The starting design was a nanobody set against a polymerase beta nucleotidyltransferase domain-containing protein from the Parcubacteria group. Every structure and binding effect described here was predicted by computer, not measured in a lab.

Target sequence: MIEEQYLTKLKSLIEQKIGKEPVKIFIYGSSLERDNFRDIDLGIEGQLSARQISELREYFEESTFPYQIDIIDFNQVSPDFKKEVLNSKMLWIKN

Starting nanobody: QVQLQESGGGLVQAGGSLRLSCAASERNLSTYTMGWFRQGPGKEREFAAAIRWSDGSTYYADSVKGRFTISRDNDKNTVYLQMNSLKPDDTAVYYCAASHLSFEMMEKYPGEINYWGQGTQVTVSS

Here is the predicted structure of the unmutated complex.
């Protein structure tokens, strides 16, 4: 599972880049369930444009954050996938 | 709007090798995971292999580990699937895919993938 120091760093990076946007961001997937994970899956709910999503992806790709951050716009996923993820273990990191 | 075009399919004897290519129209693939799926006769489409464009890390289905190698060429925006020790059970249409999903999510939820190639037929004769 994600160590607290990296969780704090992740929240800080998100705040710096999109802290003023009225969106919700959460972690889901194996980084919350396993010690041997490679990626952190982030879901975004709310009003970000496709351009803003792309810029956020590039921001993390160019960063020195030690985990790959895979960002998914939950306005663009199927209703069944969204329901399954939201009914699983998840951690809100921006409200 | 990523357009994907596979090539390299064909007929090959069991035990042989074949290399598939997938050219992508998008010039900046740095935030994409690229993958290969396959669909055999009467079967559902299944994950075979994926590569993260940014760092070249890879992930394979158990059924192809040790026999298939996925790779990329940054200059050509092209993904390859080197298939060795081919078996008749590898006969399928092979599809290239692209998404921002993690390896795990690409394997578990192929329905969330929006960018697919048209497919290339691989036939492995006994």
């Amino acid at each position: 599972m994600i160590e607290e120091q990296y969780l704090t760093k992740l929240k800080s990076l998100i705040e710096q880049k999109i802290g003023k946007e009225p969106v919700k961001i959460f972690i889901y997937g194996s980084s919350l369930e396993r010690d041997n994970f490679r990626d952190i899956d982030l879901g975004i709910e709310g009003q970000l444009s496709a351009r803003q999503i792309s810029e956020l992806r590039e921001y993390f790709e160019e960063s020195t954050f030690p985990y790959q951050i895979d960002i998914i716009d939950f306005n663009q996923v199927s209703p069944d996938f969204k329901k399954e993820v939201l009914n699983s273990k998840m951690l809100w990191i921006k409200n | 709007q990523v357009q994907l075009q596979e090539s390299g399919g064909g007929l090959v004897q069991a035990g042989g090798s074949l290399r598939l290519s997938c050219a992508a129209s998008e010039r900046n693939l740095s935030t994409y995971t690229m993958g290969w799926f396959r669909q055999g006769p009467g079967k559902e489409r299944e994950f075979a292999a994926a590569i993260r464009w940014s760092d070249g890390s890879t992930y394979y289905a158990d059924s192809v580990k040790g026999r298939f190698t996925i790779s990329r060429d940054n200059d050509k925006n092209t993904v390859y699937l080197q298939m060795n020790s081919l078996k008749p059970d590898d006969t399928a249409v092979y599809y290239c895919a692209a998404s921002h999903l993690s390896f795990e999510m690409m394997e578990k939820y192929p329905g969330e993938i929006n960018y697919w190639g048209q497919g290339t037929q691989v036939t492995v004769s006994s």

Residues are numbered sequentially along each chain, without an antibody numbering scheme. The nanobody's CDR3 loop ran across the target's acidic strand residues Asp39, Asp41 and Asp70, and reached from Arg57 to Ser78, Phe81 and Glu84. In CDR2, Arg52 formed salt bridges with the target's Asp39 and Asp70, and Ser54 hydrogen-bonded to its Glu61. Thr31 of CDR1 rested against the target's helical Arg57 and Glu58. Each new design was built on, and compared with, the best so far, called the working design.

The first design made the change Y59F in CDR2, and the modelled interface stayed about the same. Tyr59 had only grazed the target's Arg38, and phenylalanine did likewise, so the hydroxyl seemed to contribute little. Tyr59 was kept.

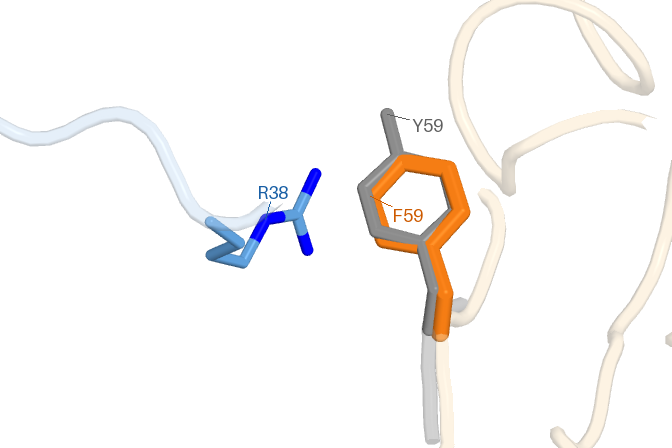
Y59F beside the target's Arg38, with the old side chain in gray, the new one in orange and target residues in blue. Dashes in these pictures mark polar contacts in a single prediction; the text counts only contacts that most of the models share.

With H100Y in CDR3, the modelled interface deteriorated sharply. His100 had both packed against the target's Arg57 and hydrogen-bonded to it. Tyrosine kept the packing but lost the bond, and the binder's Thr31 came away from the target's Glu58. The longer ring probably could not place its polar atom where histidine had.

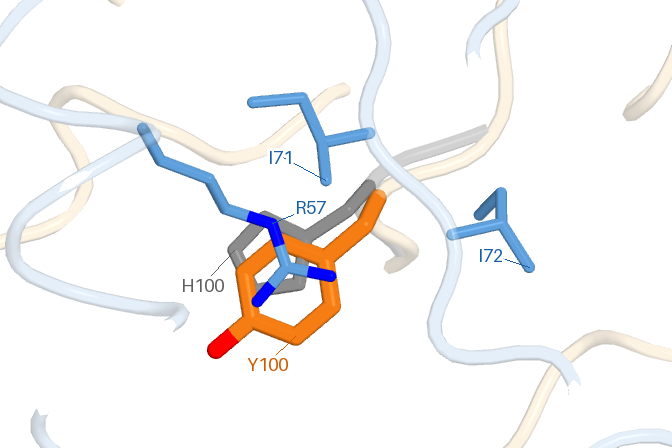
H100Y with the target's Arg57, Ile71 and Ile72.

Pairing S54L in CDR2 with E104Y in CDR3 also caused a large deterioration. Ser54 had hydrogen-bonded to the target's Glu61, and Glu104 to the target's Ser30, though it sat near the like charge of Asp41. With both replaced, the nanobody could not be placed reliably, and the blame could not be assigned to either change alone.

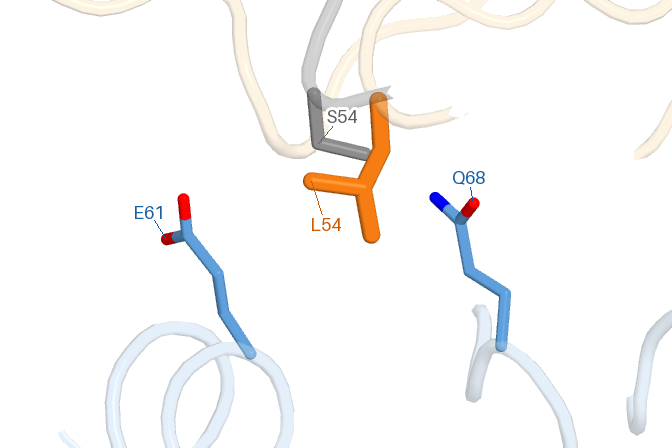
S54L with the target's Glu61 and Gln68.

Next came F103Y in CDR3, and the modelled interface improved. Both rings lay against the target's Arg38, a natural partner for an aromatic face. Elsewhere, the binder's Arg52 gained a salt bridge to the target's Glu61, while Ser54 stopped packing on that residue. The added hydroxyl made no evident bond, so the benefit may have been indirect. This became the working design.

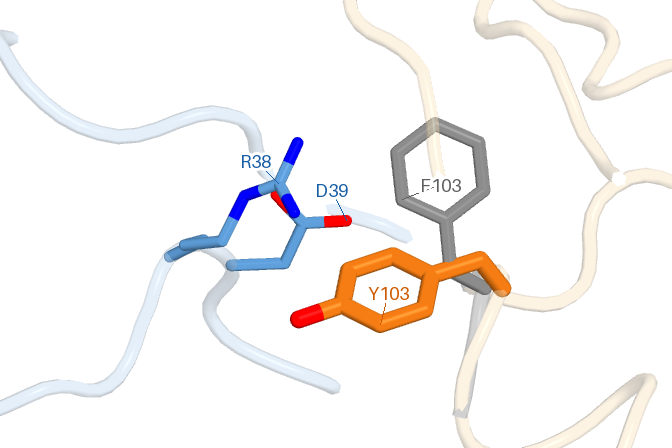
F103Y near the target's Arg38 and Asp39.

S102E, in CDR3, made the modelled interface deteriorate severely. Ser102 had hydrogen-bonded to the target's Asp41 and nestled against Asp70. Glutamate brought extra length and a negative charge to this acidic cluster, a likely reason why no convincing complex emerged.

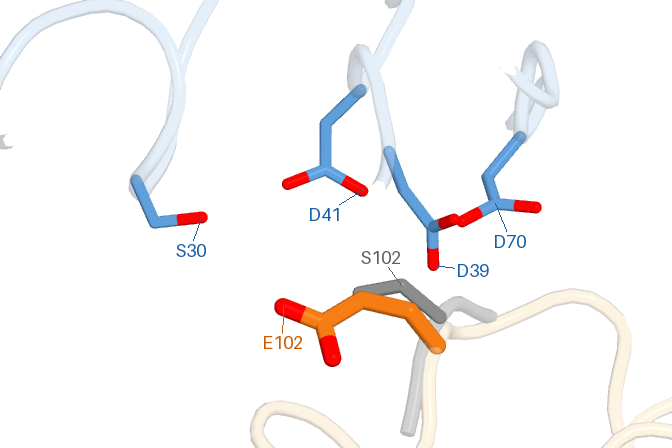
S102E among the target's Ser30, Asp39, Asp41 and Asp70.

S102H, at the same position, brought another steep deterioration. Histidine packed against the target's Asp39 and Asp41 but lost serine's hydrogen bond, and the binder's Thr58 and Tyr103 both let go of the target's Arg38. Together, the two replacements suggested a spot suited to a small hydrogen-bond donor.

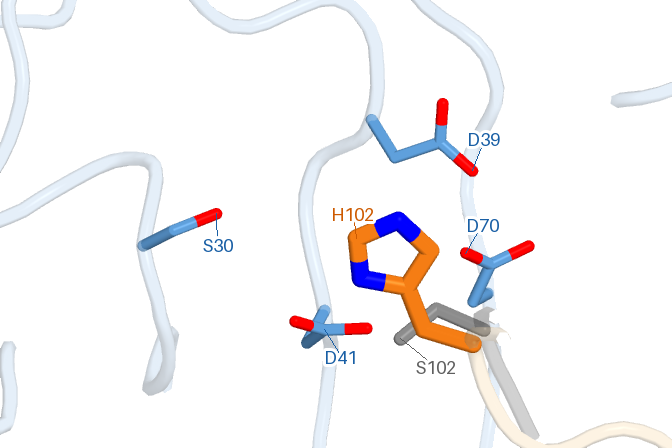
S102H with the target's Ser30, Asp39, Asp41 and Asp70.

When E112T was tried further along CDR3, the modelled interface deteriorated heavily. Glu112 had hydrogen-bonded to both the backbone and side chain of the target's Ser78 while lying against Phe81. Threonine is shorter and uncharged, and presumably could not reproduce that grip. The nanobody's placement became uncertain.

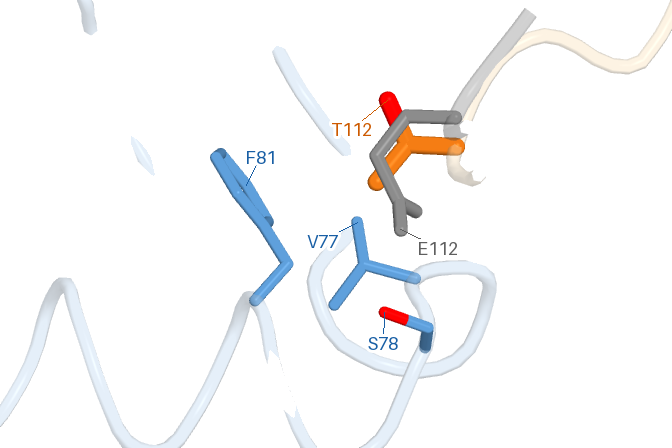
E112T beside the target's Val77, Ser78 and Phe81.

Y109N, also in CDR3, led to a large deterioration. Tyr109 had packed on the target's Phe81 and hydrogen-bonded to Glu84. Asparagine still touched Phe81 but made no bond to Glu84, and the binder's Thr58 lost its backbone bond to the target's Arg38. A short polar group appeared to be a poor substitute for the ring.

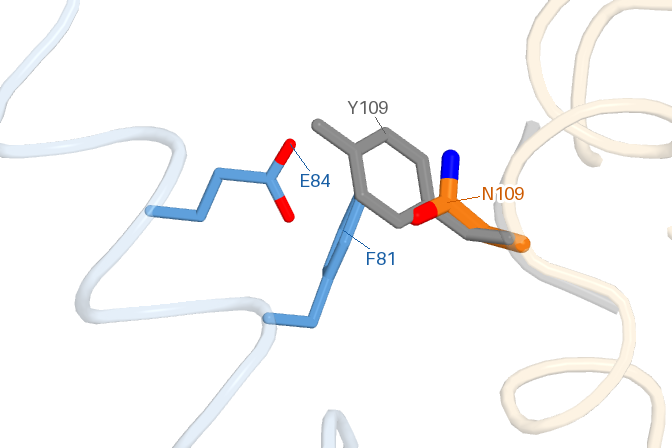
Y109N with the target's Phe81 and Glu84.

Y109L put a hydrophobic residue there, and the modelled interface again deteriorated greatly. No dependable binding arrangement was found. Neither replacement offered tyrosine's combination of a broad aromatic face for the target's Phe81 and a polar tip able to reach Glu84, which may explain both results.

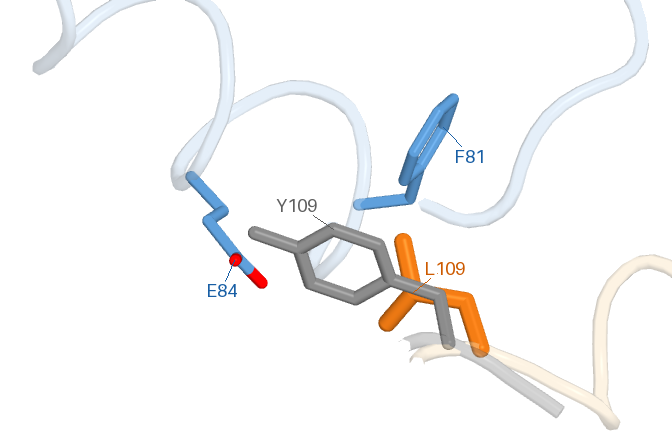
Y109L facing the target's Phe81 and Glu84.

The next design combined T58S in CDR2 with E112S, and the modelled interface deteriorated badly. The complex was too uncertain to read contacts from. Thr58 had bonded to the target's Arg38 through its backbone, which serine shares, whereas Glu112 had used its side chain to hold the target's Ser78. That and the earlier threonine result cast suspicion on E112S, though the changes were not separated.

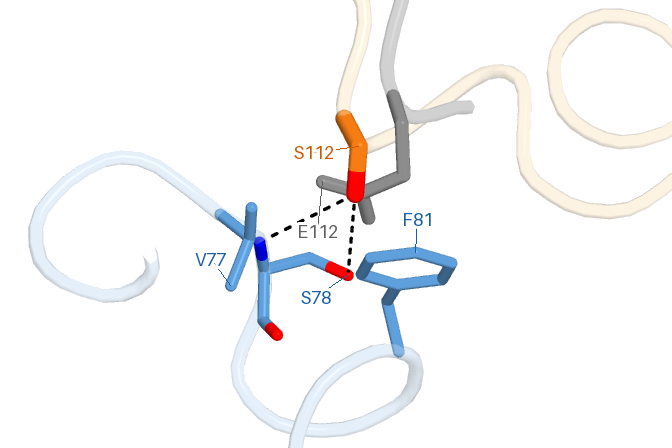
E112S with the target's Val77, Ser78 and Phe81.

S30N, in the binder's CDR1, left the modelled interface essentially unchanged. Asparagine, like serine, merely brushed the target's Glu61. The binder's Asn28 gained a hydrogen bond to the target's Glu58, while Arg52 lost its salt bridge to Asp39. The change was not kept.

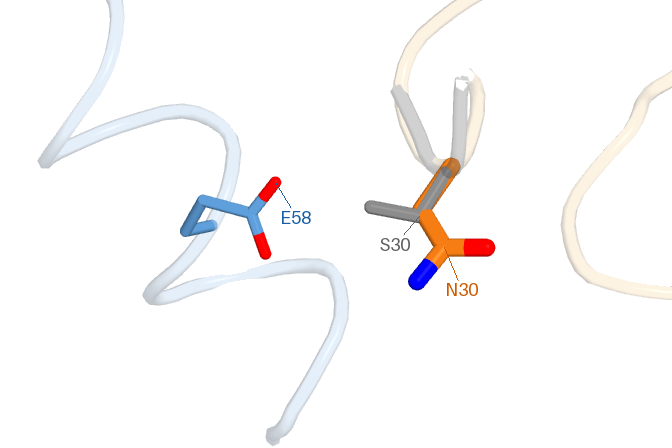
The binder's S30N near the target's Glu58.

With S30R at that position, the modelled interface improved. Arginine formed a salt bridge with the target's Glu58 and a hydrogen bond to the backbone of Glu61. The binder's Tyr109 also gained packing on the target's Glu84. The bond from Asn28 appeared again, but it had not been enough with S30N, so the gain probably came from a long, positive side chain reaching the acidic helix. Arg30 joined Tyr103 in the working design.

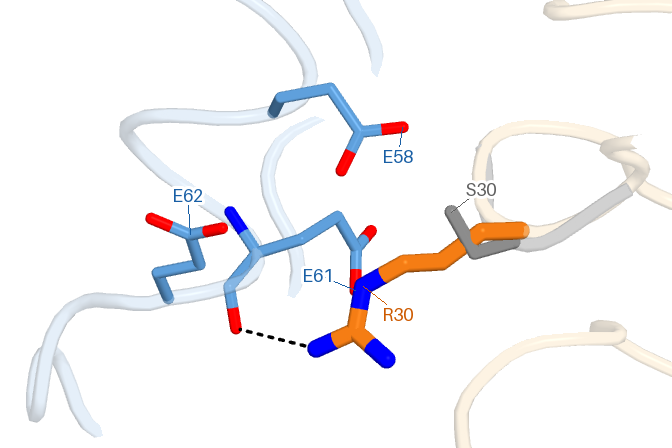
S30R with the target's Glu58, Glu61 and Glu62.

E104W produced a major deterioration in the modelled interface. In the working design, Glu104 hydrogen-bonded to the target's Ser30 and formed a salt bridge with Arg34. Tryptophan hardly met either. Those polar contacts apparently outweighed the cost of holding a negative charge near the target's Asp41.

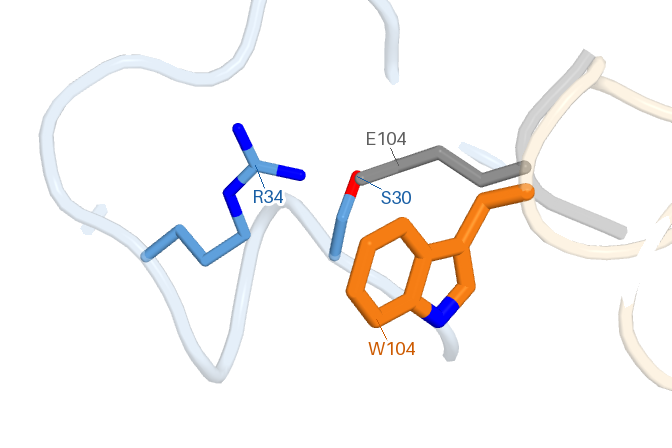
E104W beside the target's Ser30 and Arg34.

After Y59D, the modelled interface deteriorated substantially. Tyrosine's light touch on the target's Arg38 gave way to no stable contact, and the binder's Arg52 lost its salt bridge to the target's Glu61 and its hydrogen bond to Gln68. Since phenylalanine had been tolerated, the ring may have supported CDR2, or a negative charge may have been unwelcome near the target's Asp39.

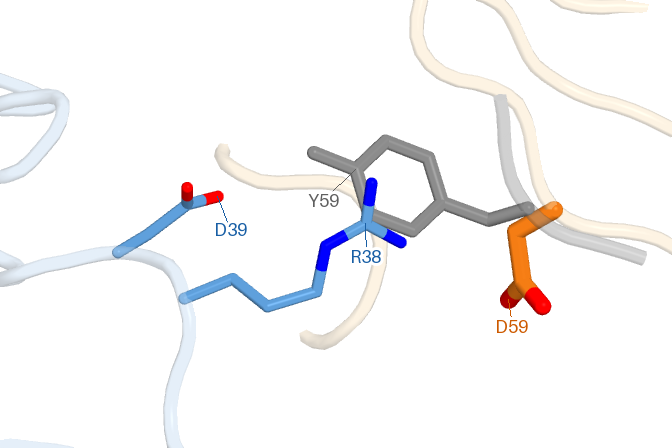
Y59D with the target's Arg38 and Asp39.

E112I was tried next, and the deterioration was large. Isoleucine might have suited the target's Phe81, but its side chain cannot hydrogen-bond to Ser78, and the nanobody had no well-defined position on the target. Like threonine and serine, it lacked glutamate's reach and carboxylate.

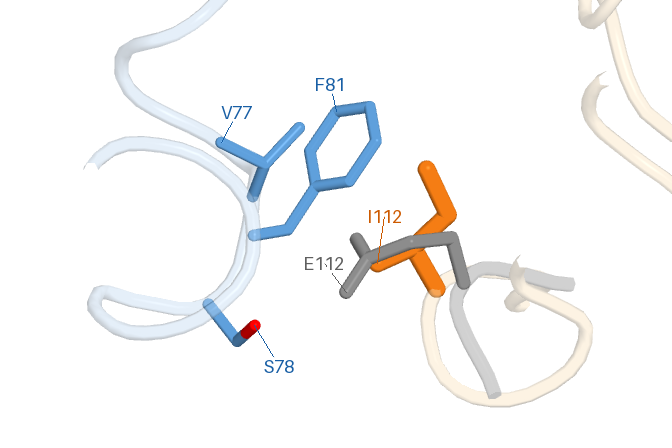
E112I near the target's Val77, Ser78 and Phe81.

D55S and S57Y went into CDR2 together, and the modelled interface improved. Ser55 gave up aspartate's hydrogen bond to the target's Gln68, while Tyr57 packed against the target's Arg38, which serine had only skimmed. That arginine lost its contacts with the binder's Thr58 and Tyr103, but Thr31 gained packing on the target's Glu61, and Glu112 on Val77. The new ring may have helped, as may removing a negative charge near an acidic surface, but neither change was tested alone. Both entered the working design.

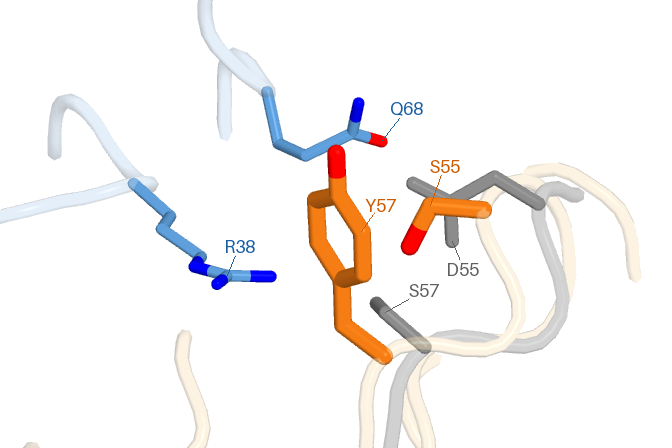
S57Y and D55S with the target's Arg38 and Gln68.

S54M made little difference to the modelled interface. Methionine traded serine's hydrogen bonds to the target's Glu61 and Gln68 for packing on Glu61, and the binder's Arg52 regained its salt bridge to Asp39. The gains and losses seemed to balance, and Ser54 stayed.

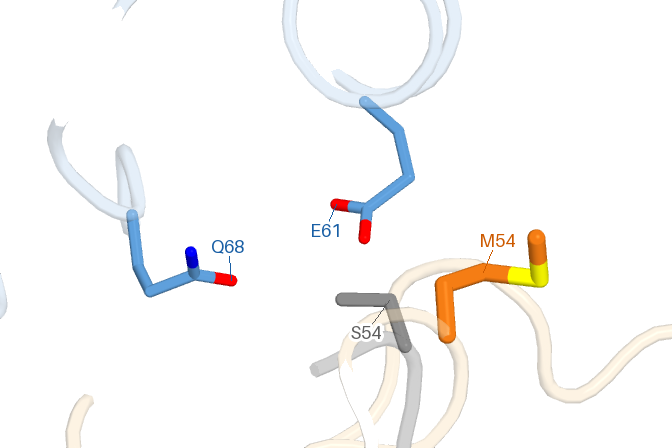
S54M beside the target's Glu61 and Gln68.

With S55T, the modelled interface held steady. Threonine formed a hydrogen bond to the target's Gln68, with which serine had little contact, while the binder's Glu112 stopped packing on the target's Val77. The new bond brought no net gain, so Ser55 remained.

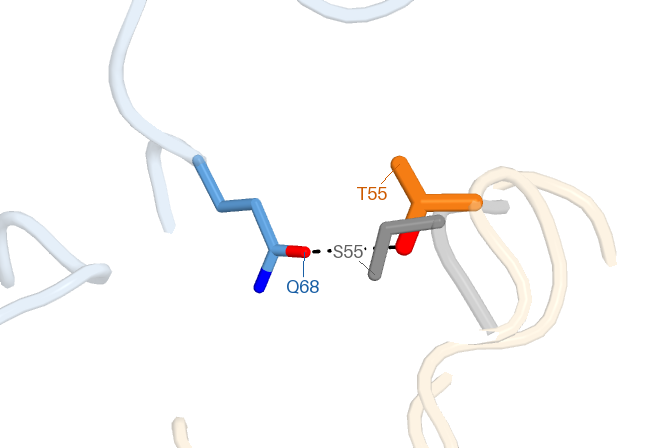
S55T with the target's Gln68.

The best design overall carried S30R, D55S, S57Y and F103Y. Its modelled interface was greatly improved over the start and was predicted with confidence, with Arg30 now forming salt bridges to the target's Glu58 and Glu62.

Final nanobody: QVQLQESGGGLVQAGGSLRLSCAASERNLRTYTMGWFRQGPGKEREFAAAIRWSSGYTYYADSVKGRFTISRDNDKNTVYLQMNSLKPDDTAVYYCAASHLSYEMMEKYPGEINYWGQGTQVTVSS

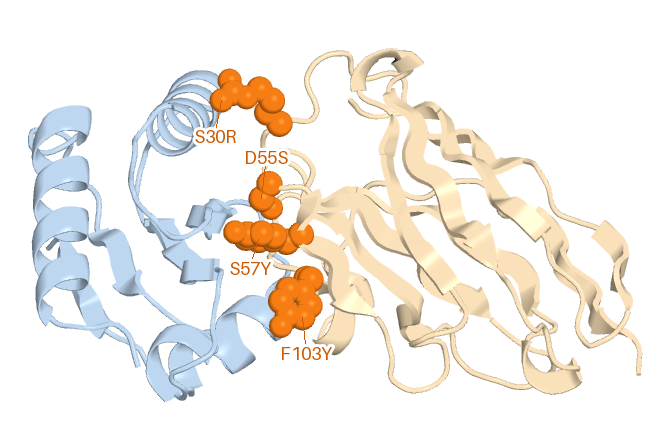
The final complex, with the target in pale blue, the binder in pale orange and side chains that differ from the start as orange spheres.

For this target, the predictions favor a binder that meets the acidic surface with arginines: Arg30 for the target's Glu58 and Glu62, and Arg52, never varied here, for Glu61 and Asp70. In CDR3, they favor histidine at 100 for the target's Arg57, a small donor at 102 for Asp41, and glutamate at 104 for the target's Ser30 and Arg34. Tyrosine at 109 suits the target's Phe81 and Glu84, and glutamate at 112 suits its Ser78. Around the target's Arg38, the preference is for aromatic rings: tyrosine at 103, tyrosine or phenylalanine at 59, and tyrosine at 57, tested only alongside serine at 55. Positions 54 and 55 allow some variation. The changes to avoid, by these predictions, are larger residues at 102, aspartate at 59, smaller residues at 109 or 112, and bulky rings that displace the polar contacts at 100 or 104.